# Substitutions in a nanobody against the Lj965 prophage protein

Target, the Lj965 prophage protein from Leuconostoc (possibly one domain of it): MSNQQLFTQLKQLAKLVEGNSVTVPAFSKESRTLLKDKATRNSKFDLIINKKGHRNKDIFSLVIMSSNYPDKIMMRLDYSGSSHKGVETPHVHIFDEQHDFGSKAISLQNLSSIMINQYMDALTWFLKENSVDMSGVQIQETIV

Starting nanobody, numbered sequentially along the chain: EVQLVESGGGLVQAGGSLRLSCVASGIDLDDYGMAWYRQPPGNERDWVATIIFGVTDYADSVKGRFTVSRDNAKNTLYLQMNSLEPEDTATYYCWDYWHKIWGQGTLVTVSS

In silico complex, binder last:
Amino acid sequence: MSNQQLFTQLKQLAKLVEGNSVTVPAFSKESRTLLKDKATRNSKFDLIINKKGHRNKDIFSLVIMSSNYPDKIMMRLDYSGSSHKGVETPHVHIFDEQHDFGSKAISLQNLSSIMINQYMDALTWFLKENSVDMSGVQIQETIV
Amino acid sequence: EVQLVESGGGLVQAGGSLRLSCVASGIDLDDYGMAWYRQPPGNERDWVATIIFGVTDYADSVKGRFTVSRDNAKNTLYLQMNSLEPEDTATYYCWDYWHKIWGQGTLVTVSS
Repeated sequence: MSNQQLFTQLKQLAKLVEGNSVTVPAFSKESRTLLKDKATRNSKFDLIINKKGHRNKDIFSLVIMSSNYPDKIMMRLDYSGSSHKGVETPHVHIFDEQHDFGSKAISLQNLSSIMINQYMDALTWFLKENSVDMSGVQIQETIV
Repeated sequence: EVQLVESGGGLVQAGGSLRLSCVASGIDLDDYGMAWYRQPPGNERDWVATIIFGVTDYADSVKGRFTVSRDNAKNTLYLQMNSLEPEDTATYYCWDYWHKIWGQGTLVTVSS
């Protein structure tokens, strides 16, 4: 199986949120949510939500990782922060072969059929794009 | 210029410990993603551990024995390897997800 085929398979796997809750962390914090393959529950994914700054620039970033993907990282969304290769935030890095394993930045609005006005829109897009089943799942924002 | 330089490899008896270092220059190792990979003799490069922001994850074969960490003041990524087994014999590489660069590798040999 090629890396491109494996990436596509992992991205399209329906995923359940362990604990039925996704916590958006307070500023300067991060959170980790475990996702499991809905069908077998053998494949493990991690959703990382970060509000820690890199050089105080990145205030909201999302990463999905897979234990079964050789590069580990499958997708990264930067809602805010510096442009990357001329593409302003919000933008997405896709870690498949077609996107040179995350080297290309793609404007989120070019990928989303809905208007992205706030980070919650970006989070919703990211979860749906990675086949996360949100039935019965709460997104809890940490207010500070 | 961005460079990653691994060190700390060597010969160690089974059950022993080693600490690998990966010193970065030309970049900050703050909260960006870094990883350790290893290449056993005659085999492909395998994922060992990842640190992204403050979150760590490990391959099942090393979980509980290996710990990845970093020291931002020294711009250095570490891999603490305990309870080493002969199957841990490999060249160990650090990887920077942001800049897509590898270090040169450091050889770890675990004798029985």

All structures and binding effects described here are computed, not measured.

## Mutant 1

In the nanobody's CDR2, Asp57 forms a salt bridge with target Arg32 but lies near the like-charged target Asp46. What does Asp57Tyr do?

Prediction: Binding is essentially unchanged, so the starting sequence remains the working design. Tyr57 hydrogen-bonds to target Asp46 and packs against it, Arg32 and Met65. These gains may be offset by losing the salt bridge and nanobody Thr56's backbone hydrogen bond to target Arg32.

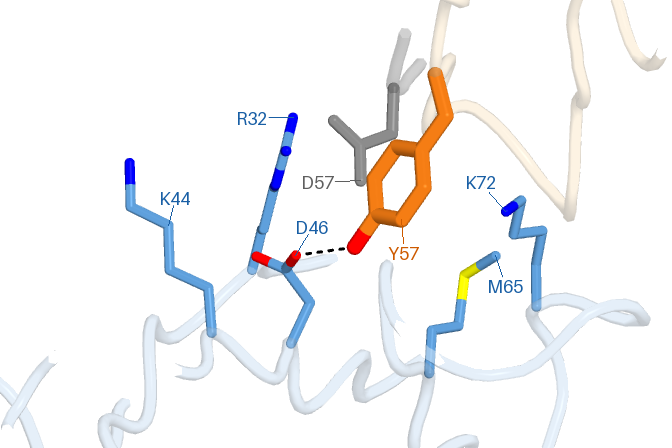
Asp57Tyr near target Arg32, Asp46 and Met65, with the old side chain gray, the new one orange and target residues blue. These views use one predicted model apiece and draw its polar contacts as dashes; a bond that most other predictions lack is treated as absent in the text.

## Mutant 2

Ile52 in CDR2 rests on target Ile48, Val63, Met65 and Ile73. Tyr97 in CDR3 lies against target Asp71 and Ile73, hydrogen-bonding to the Asp71 backbone. How does Ile52Val/Tyr97Ile fare?

Prediction: Binding improves, and this becomes the working design. Val52 keeps its hydrophobic partners except Val63, and Ile97 keeps the packing without the hydrogen bond. Nanobody Tyr37 and Trp95 gain hydrogen bonds to target Asp71. The smaller side chains may let the nanobody settle differently, but neither can be credited alone.

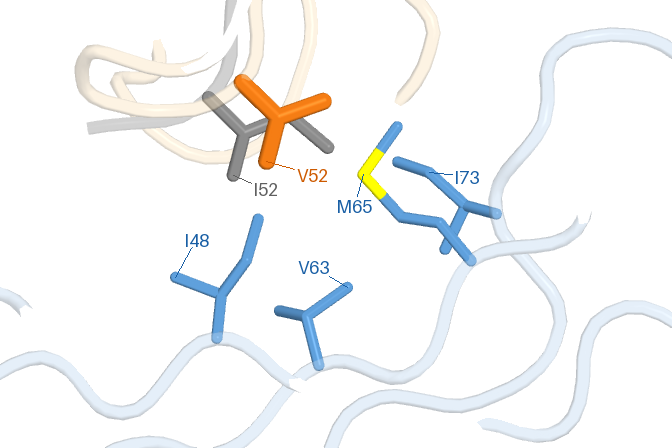
Ile52Val beside target Ile48, Val63, Met65 and Ile73.

## Mutant 3

Tyr32 in CDR1 leans on target Arg76, while Phe53 in CDR2 covers target Glu30, Ile48, Asn50 and Val63. What follows from Tyr32Trp/Phe53Ala?

Prediction: Binding is greatly reduced, and no reliable complex emerges. Alanine may leave a gap, tryptophan may crowd its site, or both.

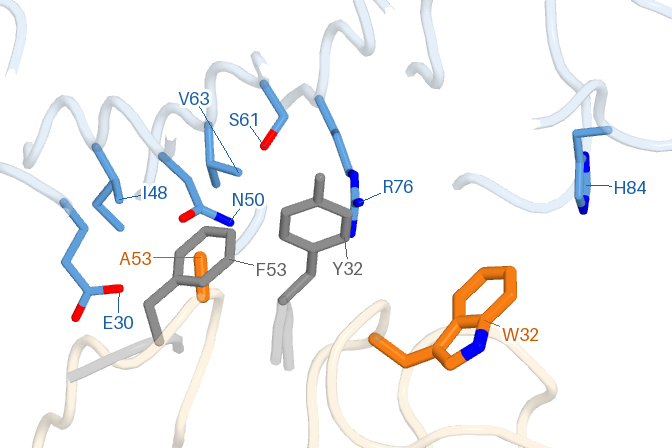
Tyr32Trp/Phe53Ala with target Ile48, Asn50, Val63 and Arg76.

## Mutant 4

Asp30 in CDR1 forms a salt bridge with target Arg76, and Trp95 in CDR3 hydrogen-bonds to target Asp71. What is the effect of Asp30Asn/Trp95Asn?

Prediction: The pair reduces binding. Asn30 rests against target His54, Asn95 makes no lasting contact, and nanobody Tyr37 loses its bond to target Asp71. Weaker anchoring there is a plausible cause, though the substitutions are not separated.

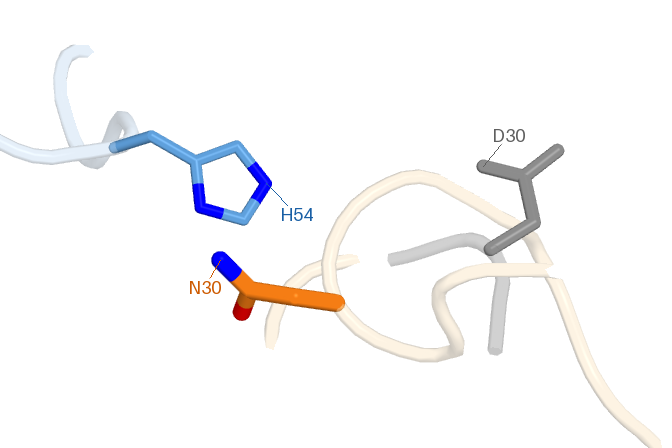
Asp30Asn near target His54, with the old binder laid onto the new pose.

## Mutant 5

In CDR1, Asp31 packs against and hydrogen-bonds to target His54, and Tyr32 contacts target Arg76. How does Asp31Glu/Tyr32Arg compare?

Prediction: Binding is reduced. Glu31 only grazes target His54 and Arg76, and Arg32 finds no stable partner. The longer acid may fit poorly, and target Arg76 may repel another arginine.

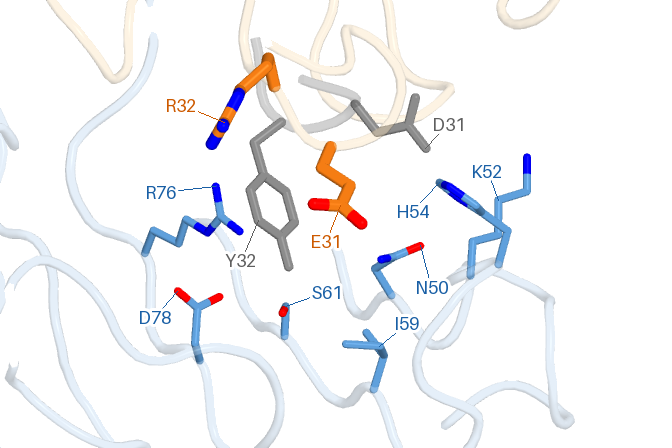
Asp31Glu/Tyr32Arg near target His54 and Arg76.

## Mutant 6

Leu29 in CDR1 has no persistent target contact, whereas Asp30 pairs with target Arg76. What does Leu29Phe/Asp30Glu change?

Prediction: Binding stays about the same, and the working design is retained. Neither new residue engages the target steadily, which suggests that the Asp30 salt bridge is dispensable.

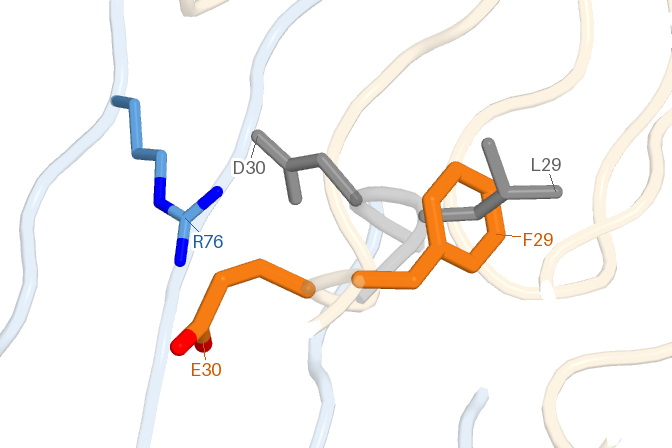
Leu29Phe/Asp30Glu with target Arg76.

## Mutant 7

Ile97 in CDR3 lies against target Asp71 and Ile73. What happens with Ile97Asn?

Prediction: This single substitution sharply reduces binding and leaves the pose uncertain. A small polar amide is probably a poor cover for hydrophobic target Ile73.

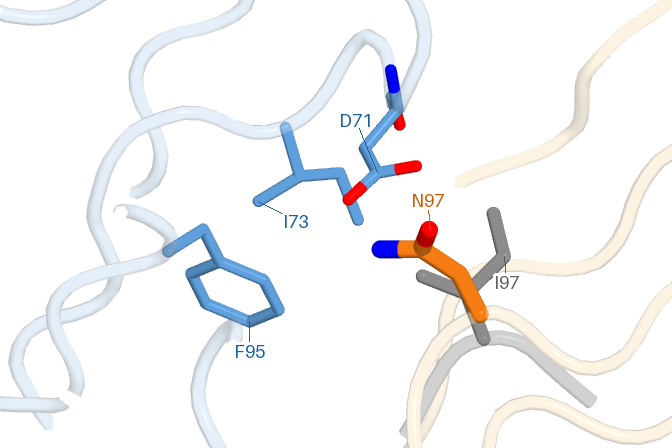
Ile97Asn with target Asp71, Ile73 and Phe95.

## Mutant 8

Asp28 in CDR1 forms a salt bridge with target Arg55, and Val52 sits on target Ile48, Met65 and Ile73. How does Asp28Ala/Val52Gly fare?

Prediction: Binding falls steeply, with no dependable pose. The pair removes both a charge partner and a hydrophobic side chain, and either loss could be responsible.

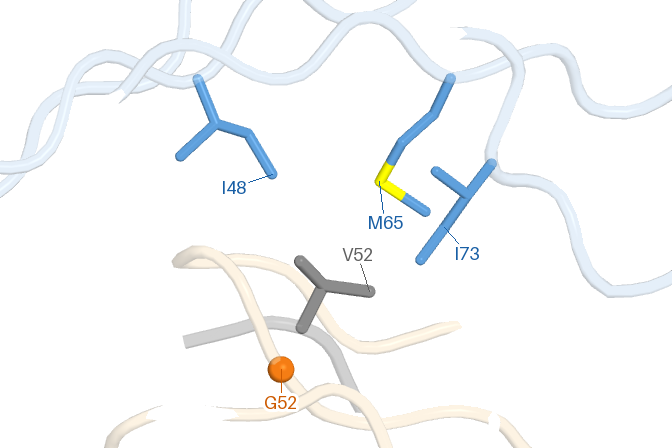
Val52Gly, laid onto the earlier pose, with target Ile48, Met65 and Ile73.

## Mutant 9

Asp31 hydrogen-bonds to target His54, as Trp95 does to target Asp71. What comes of Asp31Ser/Trp95Asn?

Prediction: Reduced binding results. Ser31 makes a backbone hydrogen bond with target Arg76, but Asn95 has no steady partner. The bonds from nanobody Tyr37 to target Asp71 and from nanobody Gly54 to target Glu30 disappear. Trp95Asn, shared with mutant 4, is a suspect but is never tested alone.

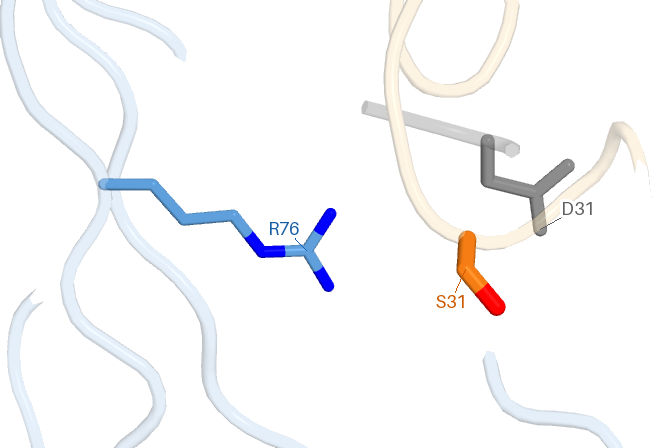
Asp31Ser near target Arg76, with the old binder laid onto the new pose.

## Mutant 10

Phe53 covers target Glu30, Ile48, Asn50 and Val63, and Ile97 contacts target Asp71 and Ile73. What does Phe53Tyr/Ile97Asn do?

Prediction: Binding is much reduced, and the complex cannot be placed reliably. Ile97Asn does the same on its own, so this says little about Tyr53.

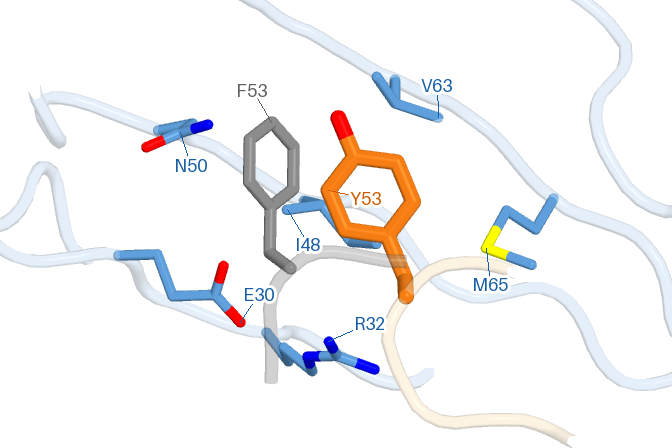
Phe53Tyr with target Glu30, Ile48, Asn50 and Val63.

## Mutant 11

Trp98 in CDR3 packs against target Arg76 and Phe95. What is the effect of Trp98Arg?

Prediction: It reduces binding. Arg98 hydrogen-bonds to target His84 but gives up the tryptophan's packing. The broad ring probably suits this surface better than a positive charge near target Arg76.

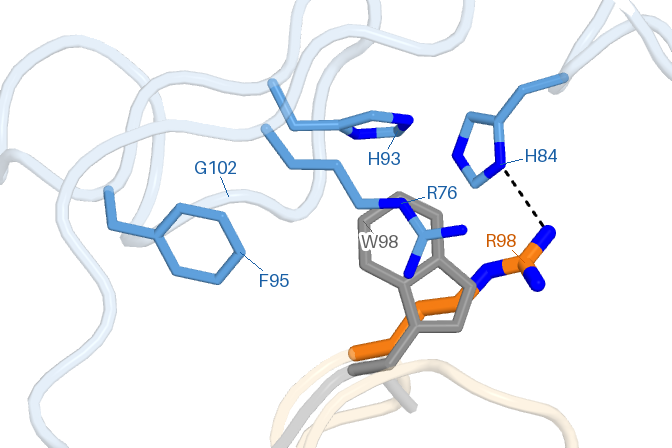
Trp98Arg among target Arg76, His84, His93 and Phe95.

## Mutant 12

Leu29 has no regular target partner, while Phe53 spans target Glu30, Ile48, Asn50 and Val63. How does Leu29Thr/Phe53Thr compare?

Prediction: Binding is reduced. Thr29 likewise has no partner, Thr53 merely brushes target Glu30, Ile48 and Asn50, and nanobody Val52 loses target Ile48. The missing ring is the likelier cause, though Thr29 could affect loop shape.

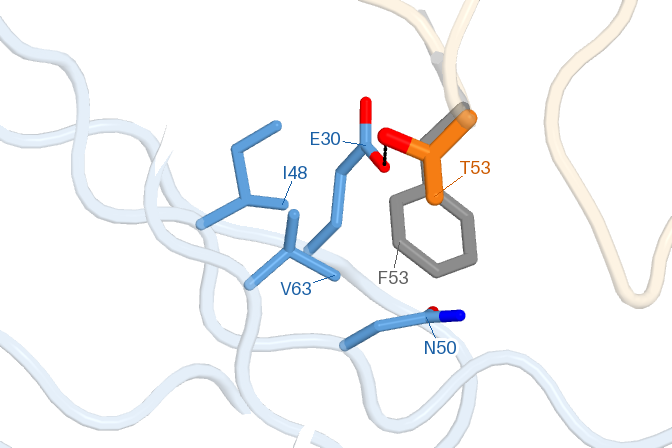
Phe53Thr with target Glu30, Ile48, Asn50 and Val63.

## Mutant 13

Tyr32 rests on target Arg76. What does removing its hydroxyl with Tyr32Phe do?

Prediction: Binding is improved, and Phe32 joins the working design. The ring keeps target Arg76 and now reaches target Val63, Ile73 and Phe95. Without a hydroxyl to bury, it can probably settle into this hydrophobic patch.

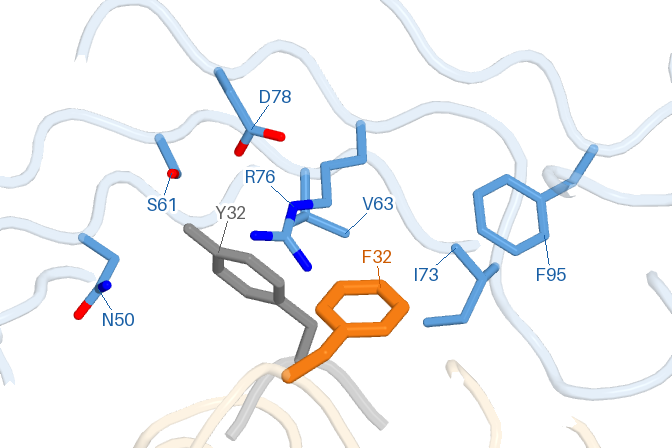
Tyr32Phe among target Val63, Ile73, Arg76 and Phe95.

## Mutant 14

In the updated working design, Phe53 packs against target Asn50. What follows from Phe53Ile?

Prediction: Binding drops greatly. Ile53 touches target Asn50 and Arg76, but nanobody Phe32 loses target Val63, Ile73 and Arg76. A branched side chain in place of a flat ring seems to disturb the nearby packing, so hydrophobicity alone appears insufficient.

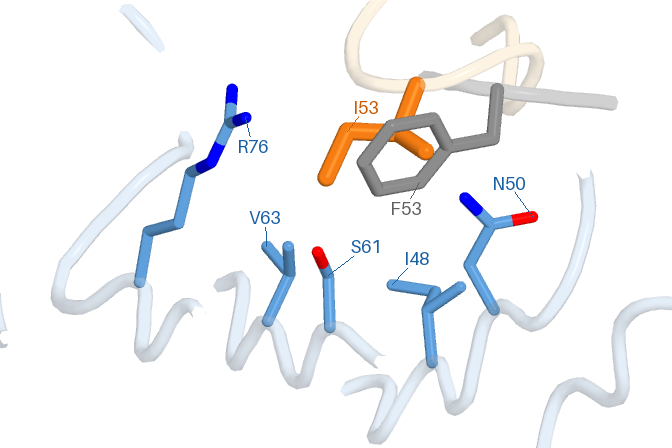
Phe53Ile near target Asn50, Val63 and Arg76.

## Mutant 15

Phe53 contacts target Asn50, and Asp57 sits near the like charge of target Asp46. How does Phe53Tyr/Asp57Tyr fare?

Prediction: The pair improves binding, and both are carried forward. Tyr53 packs against target Glu30, Ile48 and Asn50. Tyr57 hydrogen-bonds to target Asp46 and contacts Met65, Ser67 and Lys72. Unlike in mutant 1, Asp57 has no salt bridge to lose, which may make its replacement worthwhile, though Tyr53 could also account for the gain.

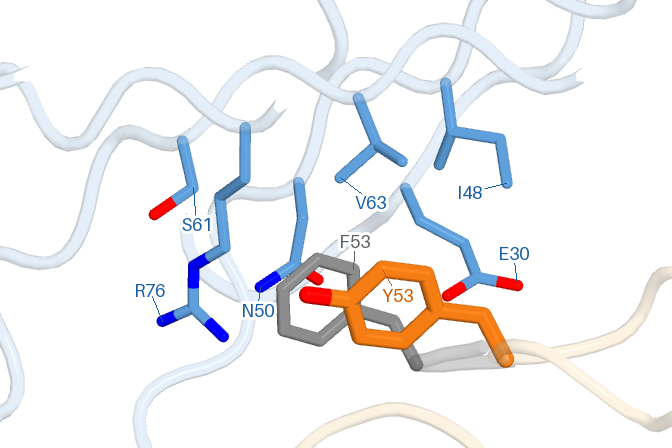
Phe53Tyr with target Glu30, Ile48 and Asn50.

## Mutant 16

Val52 now rests on target Met65 and Ile73. What does Val52Pro do?

Prediction: A large reduction in binding follows. Pro52 retains only target Ile73. Proline also restricts the backbone and lacks an amide hydrogen, so it may distort CDR2.

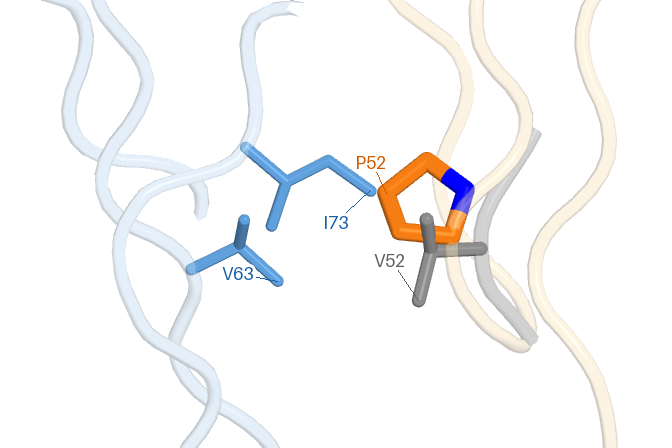
Val52Pro near target Val63 and Ile73, with the old binder laid onto the new pose.

## Mutant 17

Ile97 packs against target Asp71 and Ile73. What happens when Ile97Tyr restores the starting residue?

Prediction: Binding improves, and this mutant becomes the working design. Tyr97 has the same partners, while nanobody Val55 gains target Met65 and nanobody Tyr57 gains target Ser66. Nanobody Tyr37 and Trp95 lose their bonds to target Asp71, and Trp98 loses target Phe95. The ring may cover the site better, but these mixed changes do not clearly explain the gain.

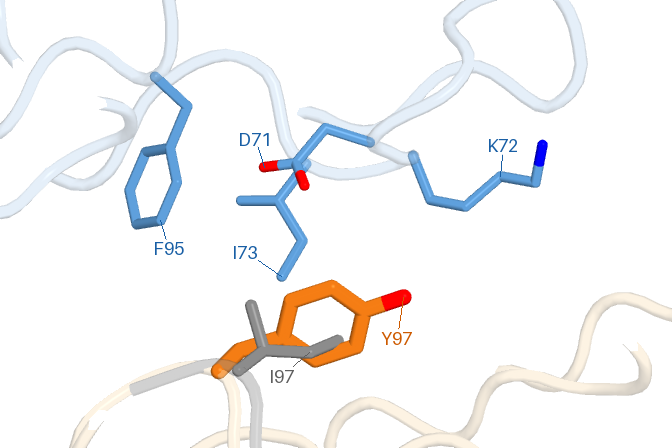
Ile97Tyr with target Asp71, Lys72, Ile73 and Phe95.

## Mutant 18

Phe32 contacts target Val63, Ile73, Arg76 and Phe95, and Trp98 lies against target Arg76, His84 and His93. What is the effect of Phe32Tyr/Trp98Gln?

Prediction: Binding is greatly reduced. Tyr32 keeps only target Arg76, Gln98 makes no lasting contact, and nanobody Gly54 loses its bond to target Glu30. Both substitutions probably contribute, given mutants 11 and 13.

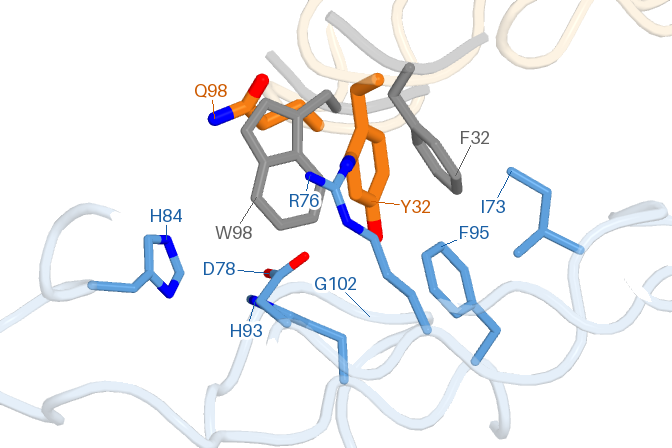
Phe32Tyr/Trp98Gln with target Ile73, Arg76, His84, His93 and Phe95.

## What the target wants from a binder

The best design is mutant 17, which carries Tyr32Phe/Ile52Val/Phe53Tyr/Asp57Tyr relative to the start. Its predicted binding is greatly improved, and its interface is modelled with confidence.

Final sequence: EVQLVESGGGLVQAGGSLRLSCVASGIDLDDFGMAWYRQPPGNERDWVATIVYGVTYYADSVKGRFTVSRDNAKNTLYLQMNSLEPEDTATYYCWDYWHKIWGQGTLVTVSS

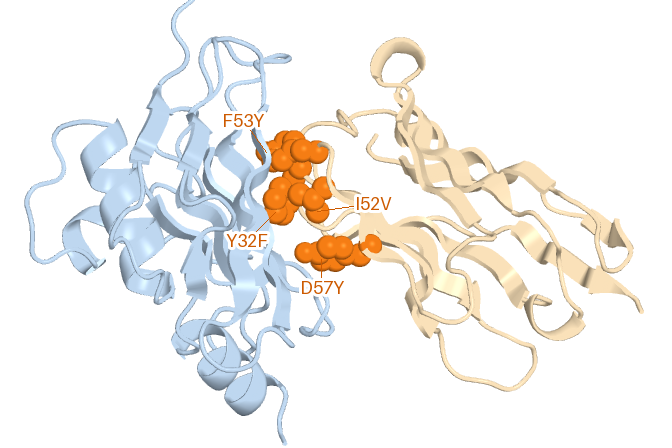
The final complex, with the target pale blue, the nanobody pale orange and side chains that differ from the start as orange spheres.

The predictions favor close packing over the target's hydrophobic patch of Ile48, Val63, Met65 and Ile73. On the nanobody, that means phenylalanine at 32, a compact hydrophobic residue such as valine at 52, and an aromatic ring at 53 against target Ile48 and Asn50. Position 97 needs nonpolar surface for target Ile73, with tyrosine preferred to isoleucine in the final setting. Tryptophan suits 98, against target Arg76, His84 and His93. Tyrosine at 57, bonded to target Asp46, is favored together with Tyr53.

The final model also has a salt bridge from nanobody Asp28 to target Arg55, and backbone-mediated hydrogen bonds from nanobody Gly54 to target Glu30 and nanobody Lys100 to target Phe101. Nanobody Trp47, Thr50 and Val55 add packing. None of these is tested alone. Positions 29 and 30 appear more tolerant.

The predictions disfavor a hydroxyl on the ring at 32, proline at 52, isoleucine at 53, asparagine at 97 and arginine at 98. With less certainty, because they appear only in pairs, they also argue against tryptophan or arginine at 32, glycine at 52, small residues at 53, asparagine at 95 and glutamine at 98.